Q: What is the target, and what does the starting design look like?

A: The target is the PTS sugar transporter subunit IIA from Atopococcus tabaci, and the binder is a nanobody of 116 residues. Every structure and binding outcome here is a computational prediction, and none comes from an assay.

Q: Here is the target sequence: MEQKRGSYSMKQEGHESFSIKAAVGGVMIPIEDVRDEVFSQKMVGDGFAIEPESNDIVAPVSGTLIRIAETGHAFYIQLNQHLKVMVHVGINTLMLKGEGFHTEWEAGMPVEAGETLVTVDRDMLEEKGYNPVISVVVIDNAPGTYQYVFHENGPVKAGESVALELYGTKES

And here is the starting nanobody: QVQLQESGGGLVQPGGSLRLSCAASGDLSDFLLMGWYRQSPGKQRELVATIYRFFGTKHVYSVKGRFTISRENAKNAWYLQMNSLKPEDTGVYYCHAIGYDMRLSWGQGTQVTVSS

The two are predicted to dock like this:
């Protein structure tokens, strides 16, 4: 039986915690393996990626959609005053100018984990030479406040498999 | 493509202060984040400080308490105030920015030398 990472008790402090789920069905990989240095060097933040096996990209966590790229390839979900989660479809997919992306969401809307954010035409992306990898990145404006516990890489189900848990430690 | 230019580097004694500036050719509102990396001789480039568009000024690095990052939107610029400088802070300091399109821009670097 594998030992779970982060098995310490974080109980009873009343600290906020979040379970960040897979944004798409497929194969979860480390963010370091994404073939783009902005992601792989964690220049935006820490996170994980998924090599997708389906076209529906879902919200990995509940919150408020505070920004959506005009072309539909990136979604920014606010969790609290310190944390946002970016869901980014592909690499350099802004260059598609919205082709292959379909979303009905608008900035300011509340979203629940598991709700479809965008439907992506992966066949079209791959035909045009785009990497369709999905990157889920935590934008953490209070480093040291949350403990990151990554689950194992491998097969995941959209909106069901937990990929990353954030455990808050409140210090006044 | 946005161009970034650093200034304010130089030679300073241990315990001294310097203020680095980064001027951007474009509007800061297009950036998700902006910040500073440094590279000491023979070492890899390392993150020093970052400002995220969404949250204002924060520090995500080992120099917390001595360095402060800030921005000035009207001048399309951000700054690194470096206090209590130590010889290990010696290196080339690069400003950087990442747009919402995930494009990464680097400055050309400015030398900081802390030596007696």
């Amino acid at each position: 039986m594998e030992q779970k990472r982060g098995s310490y008790s974080m109980k009873q402090e009343g600290h906020e915690s979040f379970s960040i789920k897979a944004a798409v069905g497929g194969v979860m990989i480390p963010i370091e393996d994404v073939r783009d240095e902005v992601f792989s060097q964690k220049m935006v933040g820490d996170g994980f990626a998924i090599e997708p096996e389906s076209n529906d990209i879902v919200a990995p966590v509940s919150g408020t959609l505070i920004r959506i790229a005009e072309t539909g390839h990136a979604f920014y979900i606010q969790l609290n005053q310190h944390l946002k989660v970016m869901v980014h479809v592909g690499i350099n997919t802004l260059m598609l100018k919205g082709e292959g992306f379909h979303t009905e969401w608008e900035a300011g809307m509340p979203v629940e984990a598991g709700e479809t954010l965008v439907t992506v035409d992966r066949d079209m992306l791959e035909e045009k030479g785009y990497n369709p990898v999905i990157s889920v990145v935590v934008i953490d404006n209070a480093p040291g406040t949350y403990q990151y516990v990554f689950h194992e890489n491998g097969p995941v189900k959209a909106g069901e498999s937990v990929a990353l848990e954030l455990y808050g430690t409140k210090e006044s | 493509q946005v161009q970034l230019q650093e200034s304010g580097g130089g030679l300073v004694q241990p315990g001294g202060s310097l203020r680095l500036s980064c001027a951007a050719s474009g509007d800061l509102s297009d950036f998700l984040l902006m910040g500073w990396y440094r590279q000491s001789p023979g070492k890899q480039r390392e993150l020093v400080a970052t400002i995220y568009r969404f949250f204002g000024t924060k520090h995500v690095y080992s120099v917390k308490g001595r360095f402060t990052i800030s921005r000035e939107n009207a001048k399309n610029a951000w700054y690194l105030q470096m206090n209590s400088l130590k010889p290990e802070d010696t290196g080339v300091y690069y400003c950087h920015a990442i747009g919402y399109d995930m494009r990464l821009s680097w400055g050309q670097g400015t030398q900081v030398t802390v030596s007696s």

With residues numbered sequentially along each chain, rather than by an antibody scheme, how do the two sit together?

A: In the binder's CDR1, Leu32 and Leu33 rest against target Val44. In CDR2, Tyr52 hydrogen-bonds to the backbone of target Val44 and touches Ile139. Binder Phe54 meets target Arg67, Phe55 lies against target Lys84, Ile139 and Asn141, and Lys58 also reaches that asparagine.

In CDR3, Ile98 contacts target Val38, Met43 and Val44, Tyr100 meets target Arg67 and Tyr76, and Asp101 touches target Leu94. Binder Met102 sits among target Phe39, Met86 and His88, and Leu104 lies along target Glu37, Val38 and Met43. Framework residues Tyr37 and Trp106 also lean on target Met43.

Q: With that as the working design, what does L33Y do?

A: The mutant ranks far worse. Binder Leu33 touches target Val44, but with tyrosine the complex cannot be placed reliably. The larger ring may not fit, though there are no new contacts to confirm that.

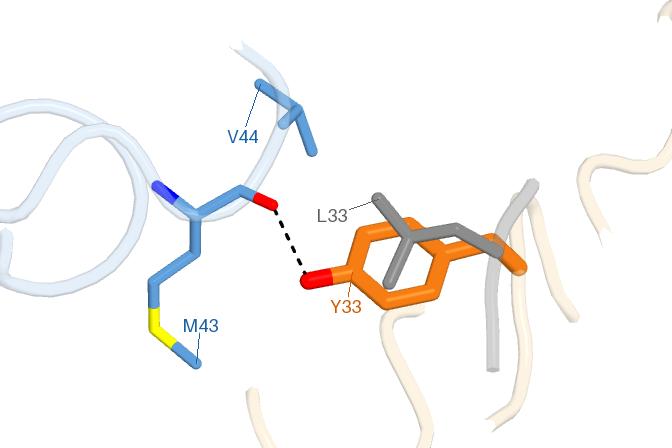
L33Y near target Met43 and Val44, with the old side chain in gray, the new one in orange and target residues in blue. In every panel, a dashed line is a polar contact in that particular model; some don't hold up in repeat predictions, and the text doesn't count them.

Q: What about Y52V+F55L in CDR2?

A: This pair is predicted to diminish binding. Val52 loses the hydrogen bond to target Val44 and only grazes Ile139, while Leu55 keeps the phenylalanine's partners and adds target His82. Binder Leu33 and Ile98 lose target Val44 and Val38, respectively. Valine may be too short, but the two effects cannot be separated.

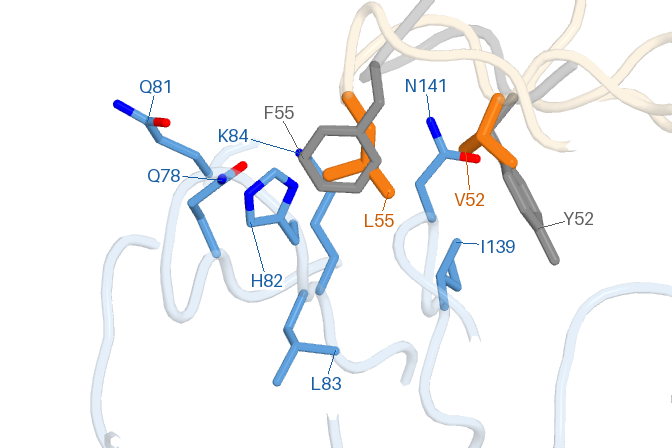
Y52V+F55L with target residues including His82, Lys84, Ile139 and Asn141.

Q: How does F55R+Y100W fare?

A: It ranks about the same. Arg55 hydrogen-bonds to the backbone of target Asp140 and touches Asn141 and Pro143. Trp100 retains target Arg67 and Tyr76, adding a backbone hydrogen bond to the latter. The pose shifts, and CDR3 gains contacts while binder Tyr52 loses its own, so the changes may cancel.

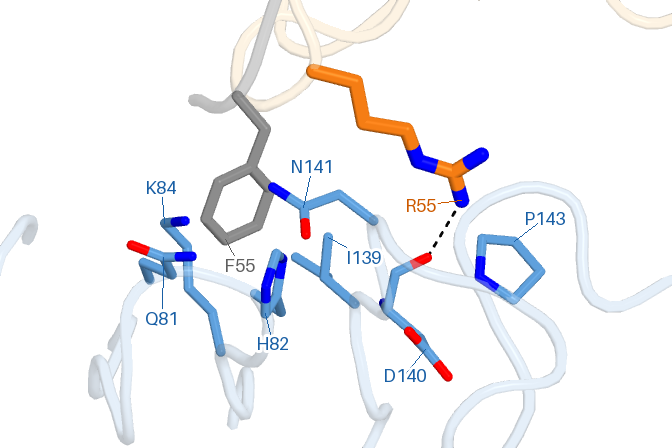
F55R with target residues including Lys84, Asp140, Asn141 and Pro143.

Q: And I98Q in CDR3?

A: That mutant is expected to be a far weaker binder. Ile98 sits against target Val38, Met43 and Val44, and no trustworthy arrangement emerges with glutamine. A polar amide probably suits this greasy patch poorly, since it would give up water without finding good hydrogen-bond partners.

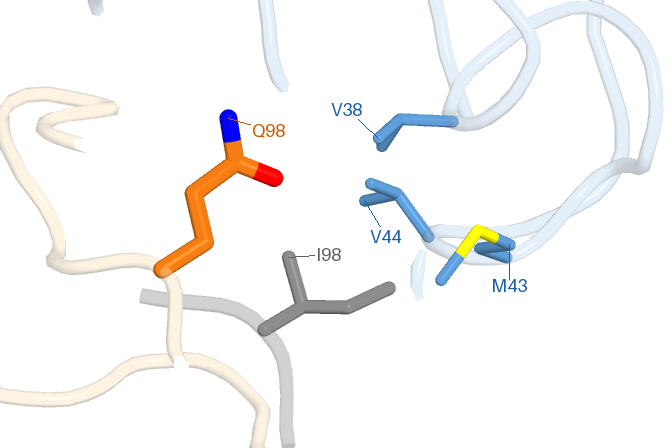
I98Q beside target Val38, Met43 and Val44.

Q: What happens with F55Y+G56V?

A: Predicted binding is essentially unchanged. Tyr55 hydrogen-bonds to target Lys84 and the backbone of His82, and touches Gln81 and Asn141, but leaves Ile139. Binder Gly56 only brushes target Asn141, and valine there finds no lasting partner. The new polar bonds may merely offset the lost hydrophobic contact.

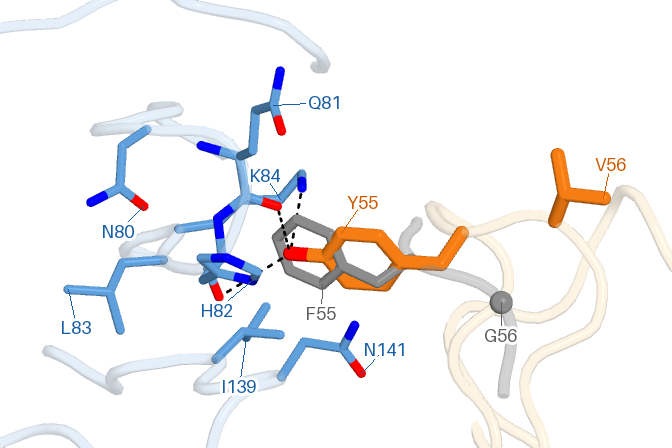
F55Y+G56V with target residues including Gln81, His82, Lys84 and Asn141.

Q: What does Y52R do?

A: It ranks worse. Arg52 hydrogen-bonds to the backbone of target Asp140, replacing tyrosine's contacts with Val44 and Ile139. Binder Trp106 also loses target Met43, although CDR3 gains contacts. A flexible, charged side chain seems a poor replacement for a ring beside isoleucine.

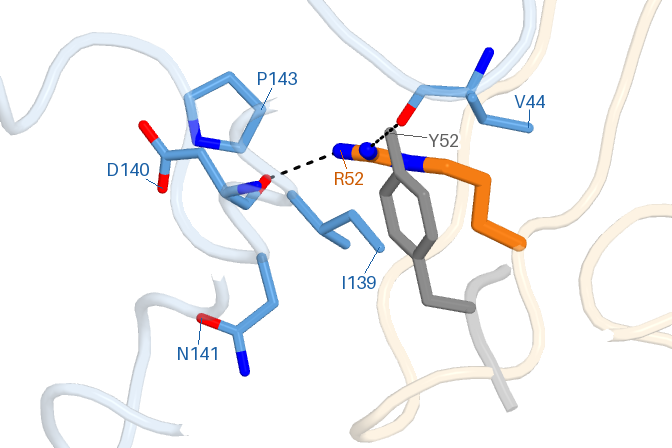
Y52R with target residues including Val44, Ile139 and Asp140.

Q: How about Y52F+F54L?

A: This pair is predicted to boost binding, and it becomes the working design. Phe52 stays against target Ile139 without the hydrogen bond to Val44, and Leu54 only skims target Arg67, where the phenylalanine rested. Those contacts do not explain the gain, and neither substitution can be credited alone. The hydrogen bond does appear dispensable in this combination.

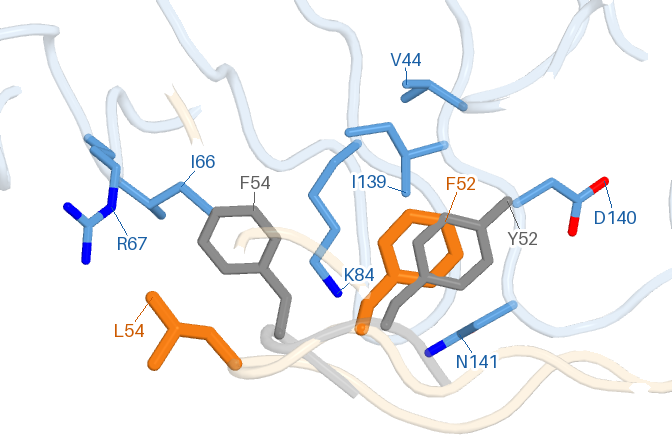
Y52F+F54L with target residues including Val44, Ile66, Arg67 and Ile139.

Q: On that background, what does Y100F do?

A: The ranking hardly moves, so Tyr100 stays. Phe100 keeps target Arg67 and Tyr76 and adds a backbone hydrogen bond to Tyr76, while binder Met102 picks up target Val44. The hydroxyl apparently contributes little.

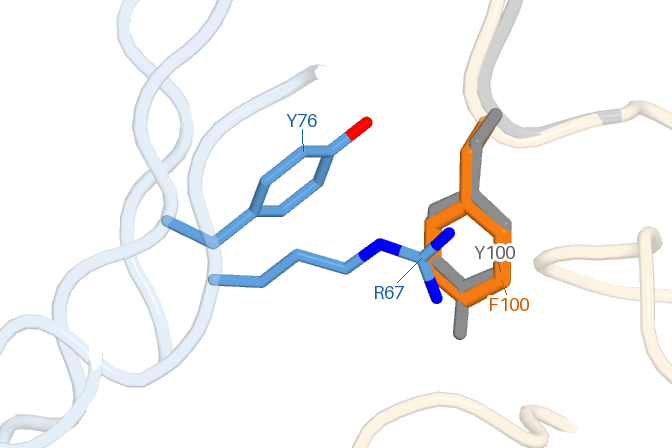
Y100F beside target Arg67 and Tyr76.

Q: And R53S in CDR2?

A: The mutant is expected to be a stronger binder, and R53S joins Y52F+F54L in the working design. Neither arginine nor serine holds a persistent contact with the target, so the interface offers no direct explanation. An effect on loop shape or charge is possible.

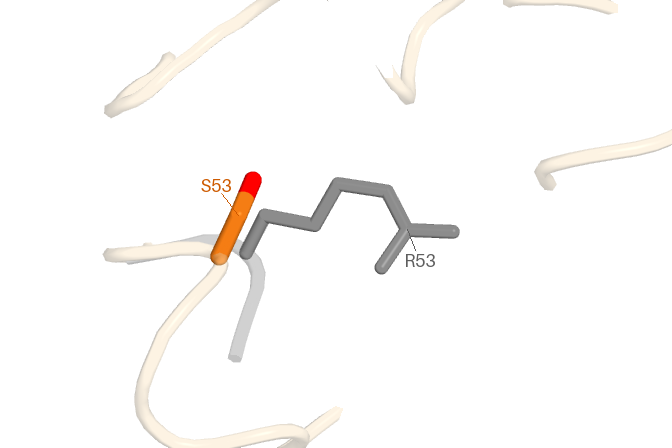
R53S, with no target residue near enough to be drawn.

Q: What does L33W do in CDR1?

A: It is predicted to diminish binding sharply. Trp33 loses leucine's contact with target Val44 and scarcely reaches Met43. Backbone hydrogen bonds appear elsewhere, but CDR2 gives up contacts the working design now has: Leu54 with target Tyr76, and Phe55 with target Gln81 and His82. Together with L33Y, this suggests that large aromatics do not fit here.

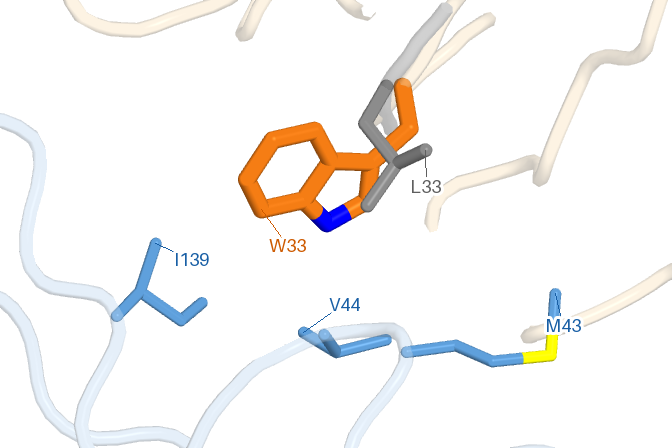
L33W near target Met43, Val44 and Ile139.

Q: How does Y100F fare with Ser53 in place?

A: It again ranks about level and is not kept. Either ring lies against target Arg67 and Tyr76, and a new contact between binder Tyr61 and target Pro143 brings no evident benefit.

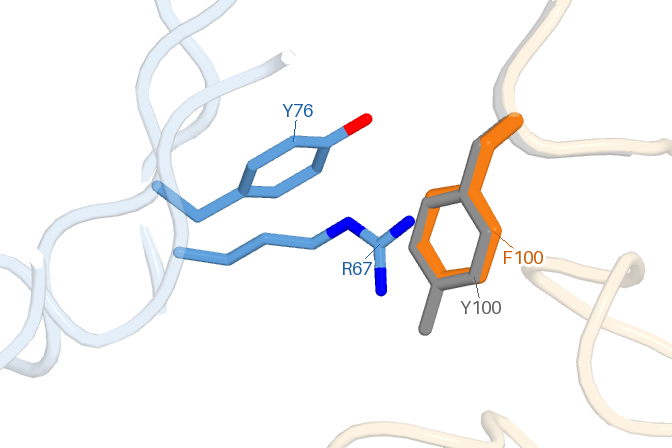
Y100F with target Arg67 and Tyr76.

Q: What about L32A?

A: This mutant ranks far worse. Leu32 reaches target Val44, whereas alanine makes no stable contact. New backbone hydrogen bonds from CDR3 to target Tyr76 and His73 do not rescue it, which suggests that leucine's hydrophobic reach matters.

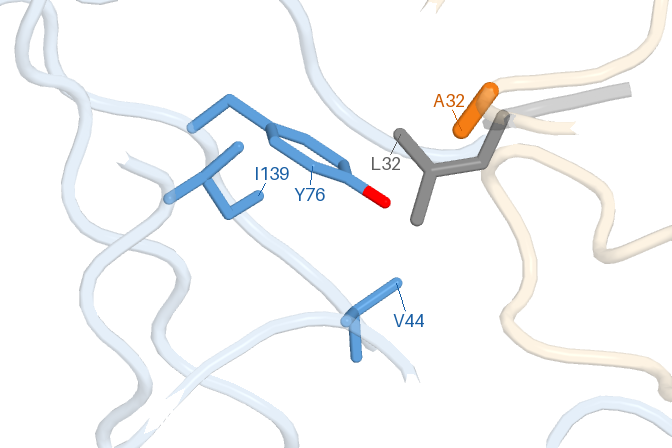
L32A near target Val44, Tyr76 and Ile139.

Q: What comes of Y100F+M102G?

A: A weaker binder is expected. Phe100 keeps the tyrosine's partners, but Gly102 gives up methionine's place among target Phe39, Met86 and His88, only brushing Val38 and His88. A new salt bridge from binder Arg45 to target Glu37 does not compensate. Since Y100F alone is neutral, M102G is the likely cause, through lost packing or a looser loop.

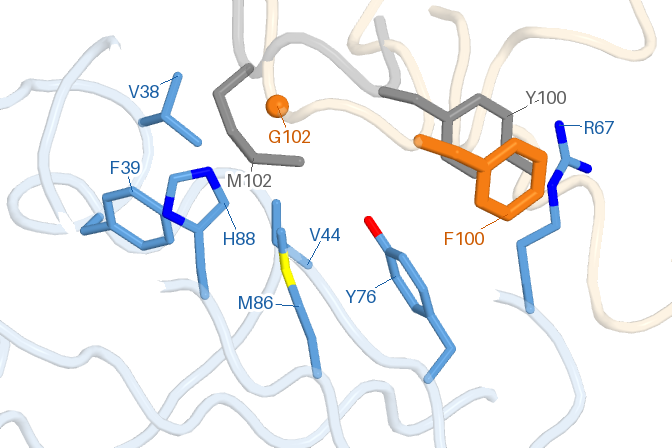
Y100F+M102G with target residues including Phe39, Arg67, Tyr76, Met86 and His88.

Q: And Y100N?

A: It is predicted to diminish binding. Asn100 hydrogen-bonds to target Arg67 but loses the ring's packing against Arg67 and Tyr76, and the CDR2 contacts rearrange. With phenylalanine tolerated, the inference is that a broad aromatic face serves better here than a small polar group.

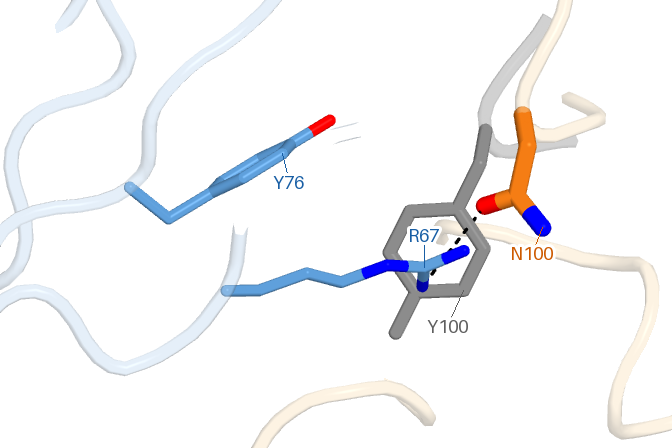
Y100N beside target Arg67 and Tyr76.

Q: What does F52S do?

A: The mutant ranks worse. Serine does not reach target Ile139 as phenylalanine does. Binder Leu54 also loses target Lys84, and Phe55 loses target Gln81 and His82. Like the valine and arginine mutants, this is consistent with a preference for a ring at binder position 52.

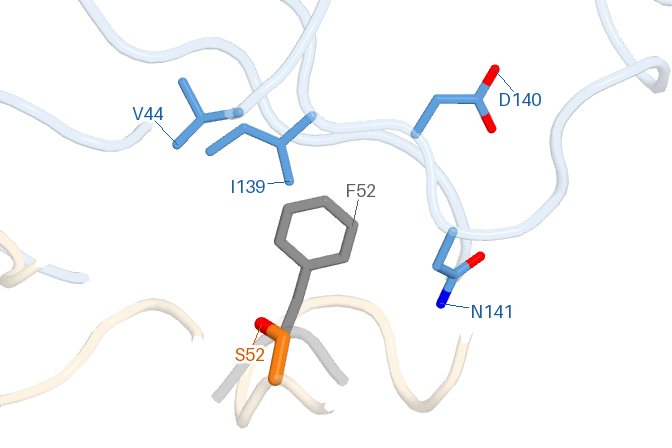
F52S near target Val44, Ile139, Asp140 and Asn141.

Q: How does Y100G+L104M turn out?

A: It is expected to be a much weaker binder. Gly100 abandons target Arg67 and Tyr76 and makes only glancing contact with His73. Met104 keeps leucine's contacts with target Glu37 and Met43 and adds Val38. The missing ring is a plausible cause, but neither substitution appears alone.

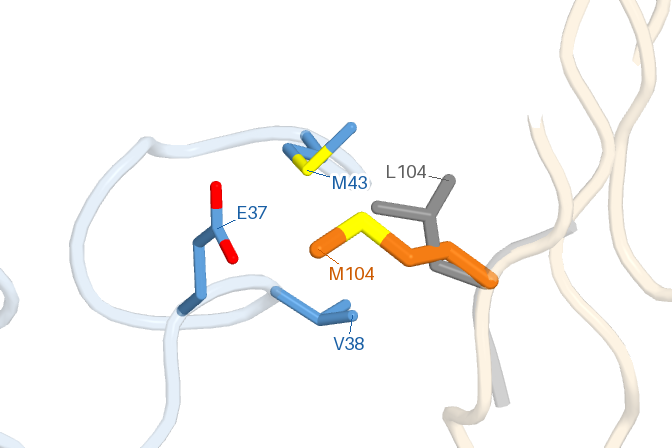
L104M beside target Glu37, Val38 and Met43.

Q: What about L32S?

A: That substitution is predicted to diminish binding greatly. Ser32 loses target Val44 and only grazes Tyr76. Alanine and serine both fare badly, so the shared problem is probably the loss of leucine's nonpolar bulk.

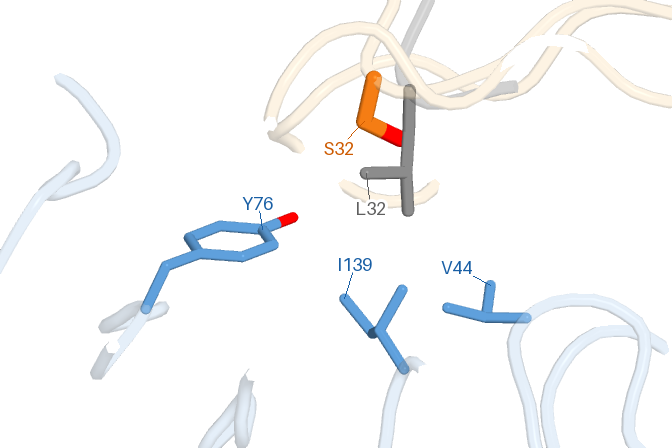
L32S near target Val44, Tyr76 and Ile139.

Q: And F55E+I98L?

A: The pair ranks worse. Phe55 spans target Gln81, His82, Lys84, Ile139 and Asn141, while glutamate hardly meets Lys84 despite the opposite charge. Leu98 keeps target Val38 but loses Met43 and Val44, perhaps because it branches differently from isoleucine. Binder Met102 also loses target Met86. Either substitution, or both, could be responsible.

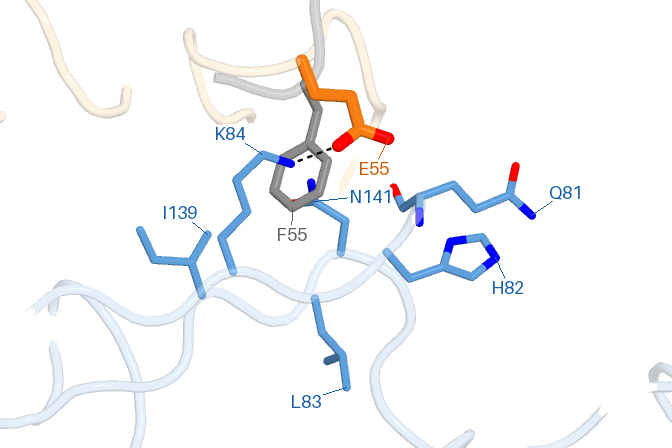
F55E with target residues including Gln81, His82, Lys84, Ile139 and Asn141.

Q: Which design is best overall?

A: The one carrying Y52F+R53S+F54L, which ranks far better than the start and has a confidently predicted interface. Its sequence is: QVQLQESGGGLVQPGGSLRLSCAASGDLSDFLLMGWYRQSPGKQRELVATIFSLFGTKHVYSVKGRFTISRENAKNAWYLQMNSLKPEDTGVYYCHAIGYDMRLSWGQGTQVTVSS

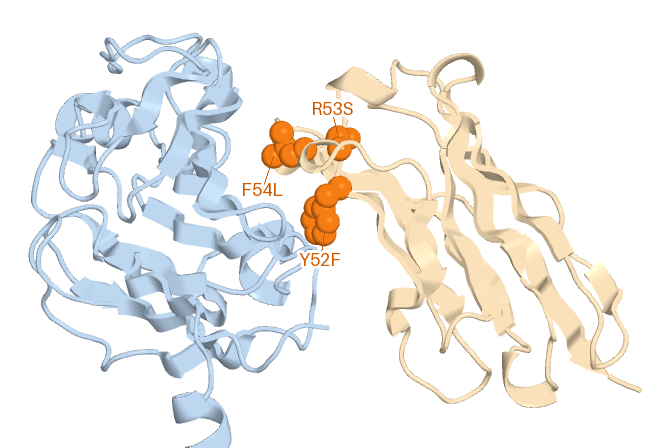
The whole final complex, with the target in pale blue, the binder in pale orange and the side chains of Y52F+R53S+F54L as orange spheres.

Q: So what does this target want from a binder?

A: The predictions favor hydrophobic cover over target Val38, Met43 and Val44. That means leucine at binder positions 32 and 33 and isoleucine at 98, with Tyr37, Leu104 and Trp106 around target Met43. They also favor a ring at 52 against target Ile139, tyrosine or phenylalanine at 100 against target Arg67 and Tyr76, and methionine at 102 among target Phe39, Met86 and His88.

In CDR2, serine is preferred to arginine at 53 for no clear structural reason, and Leu54 ends up against target Ile66, Tyr76 and Lys84. Binder Phe55 covers a broad patch, though tyrosine and arginine there each appear in pairs that rank level.

The predictions argue against small residues at binder position 32, large aromatics at 33, glutamine at 98, loss of the ring at 52 or 100, and glycine at 102. Extra hydrogen bonds repeatedly fail to make up for lost nonpolar contact, so well-fitted hydrophobic side chains appear to come first.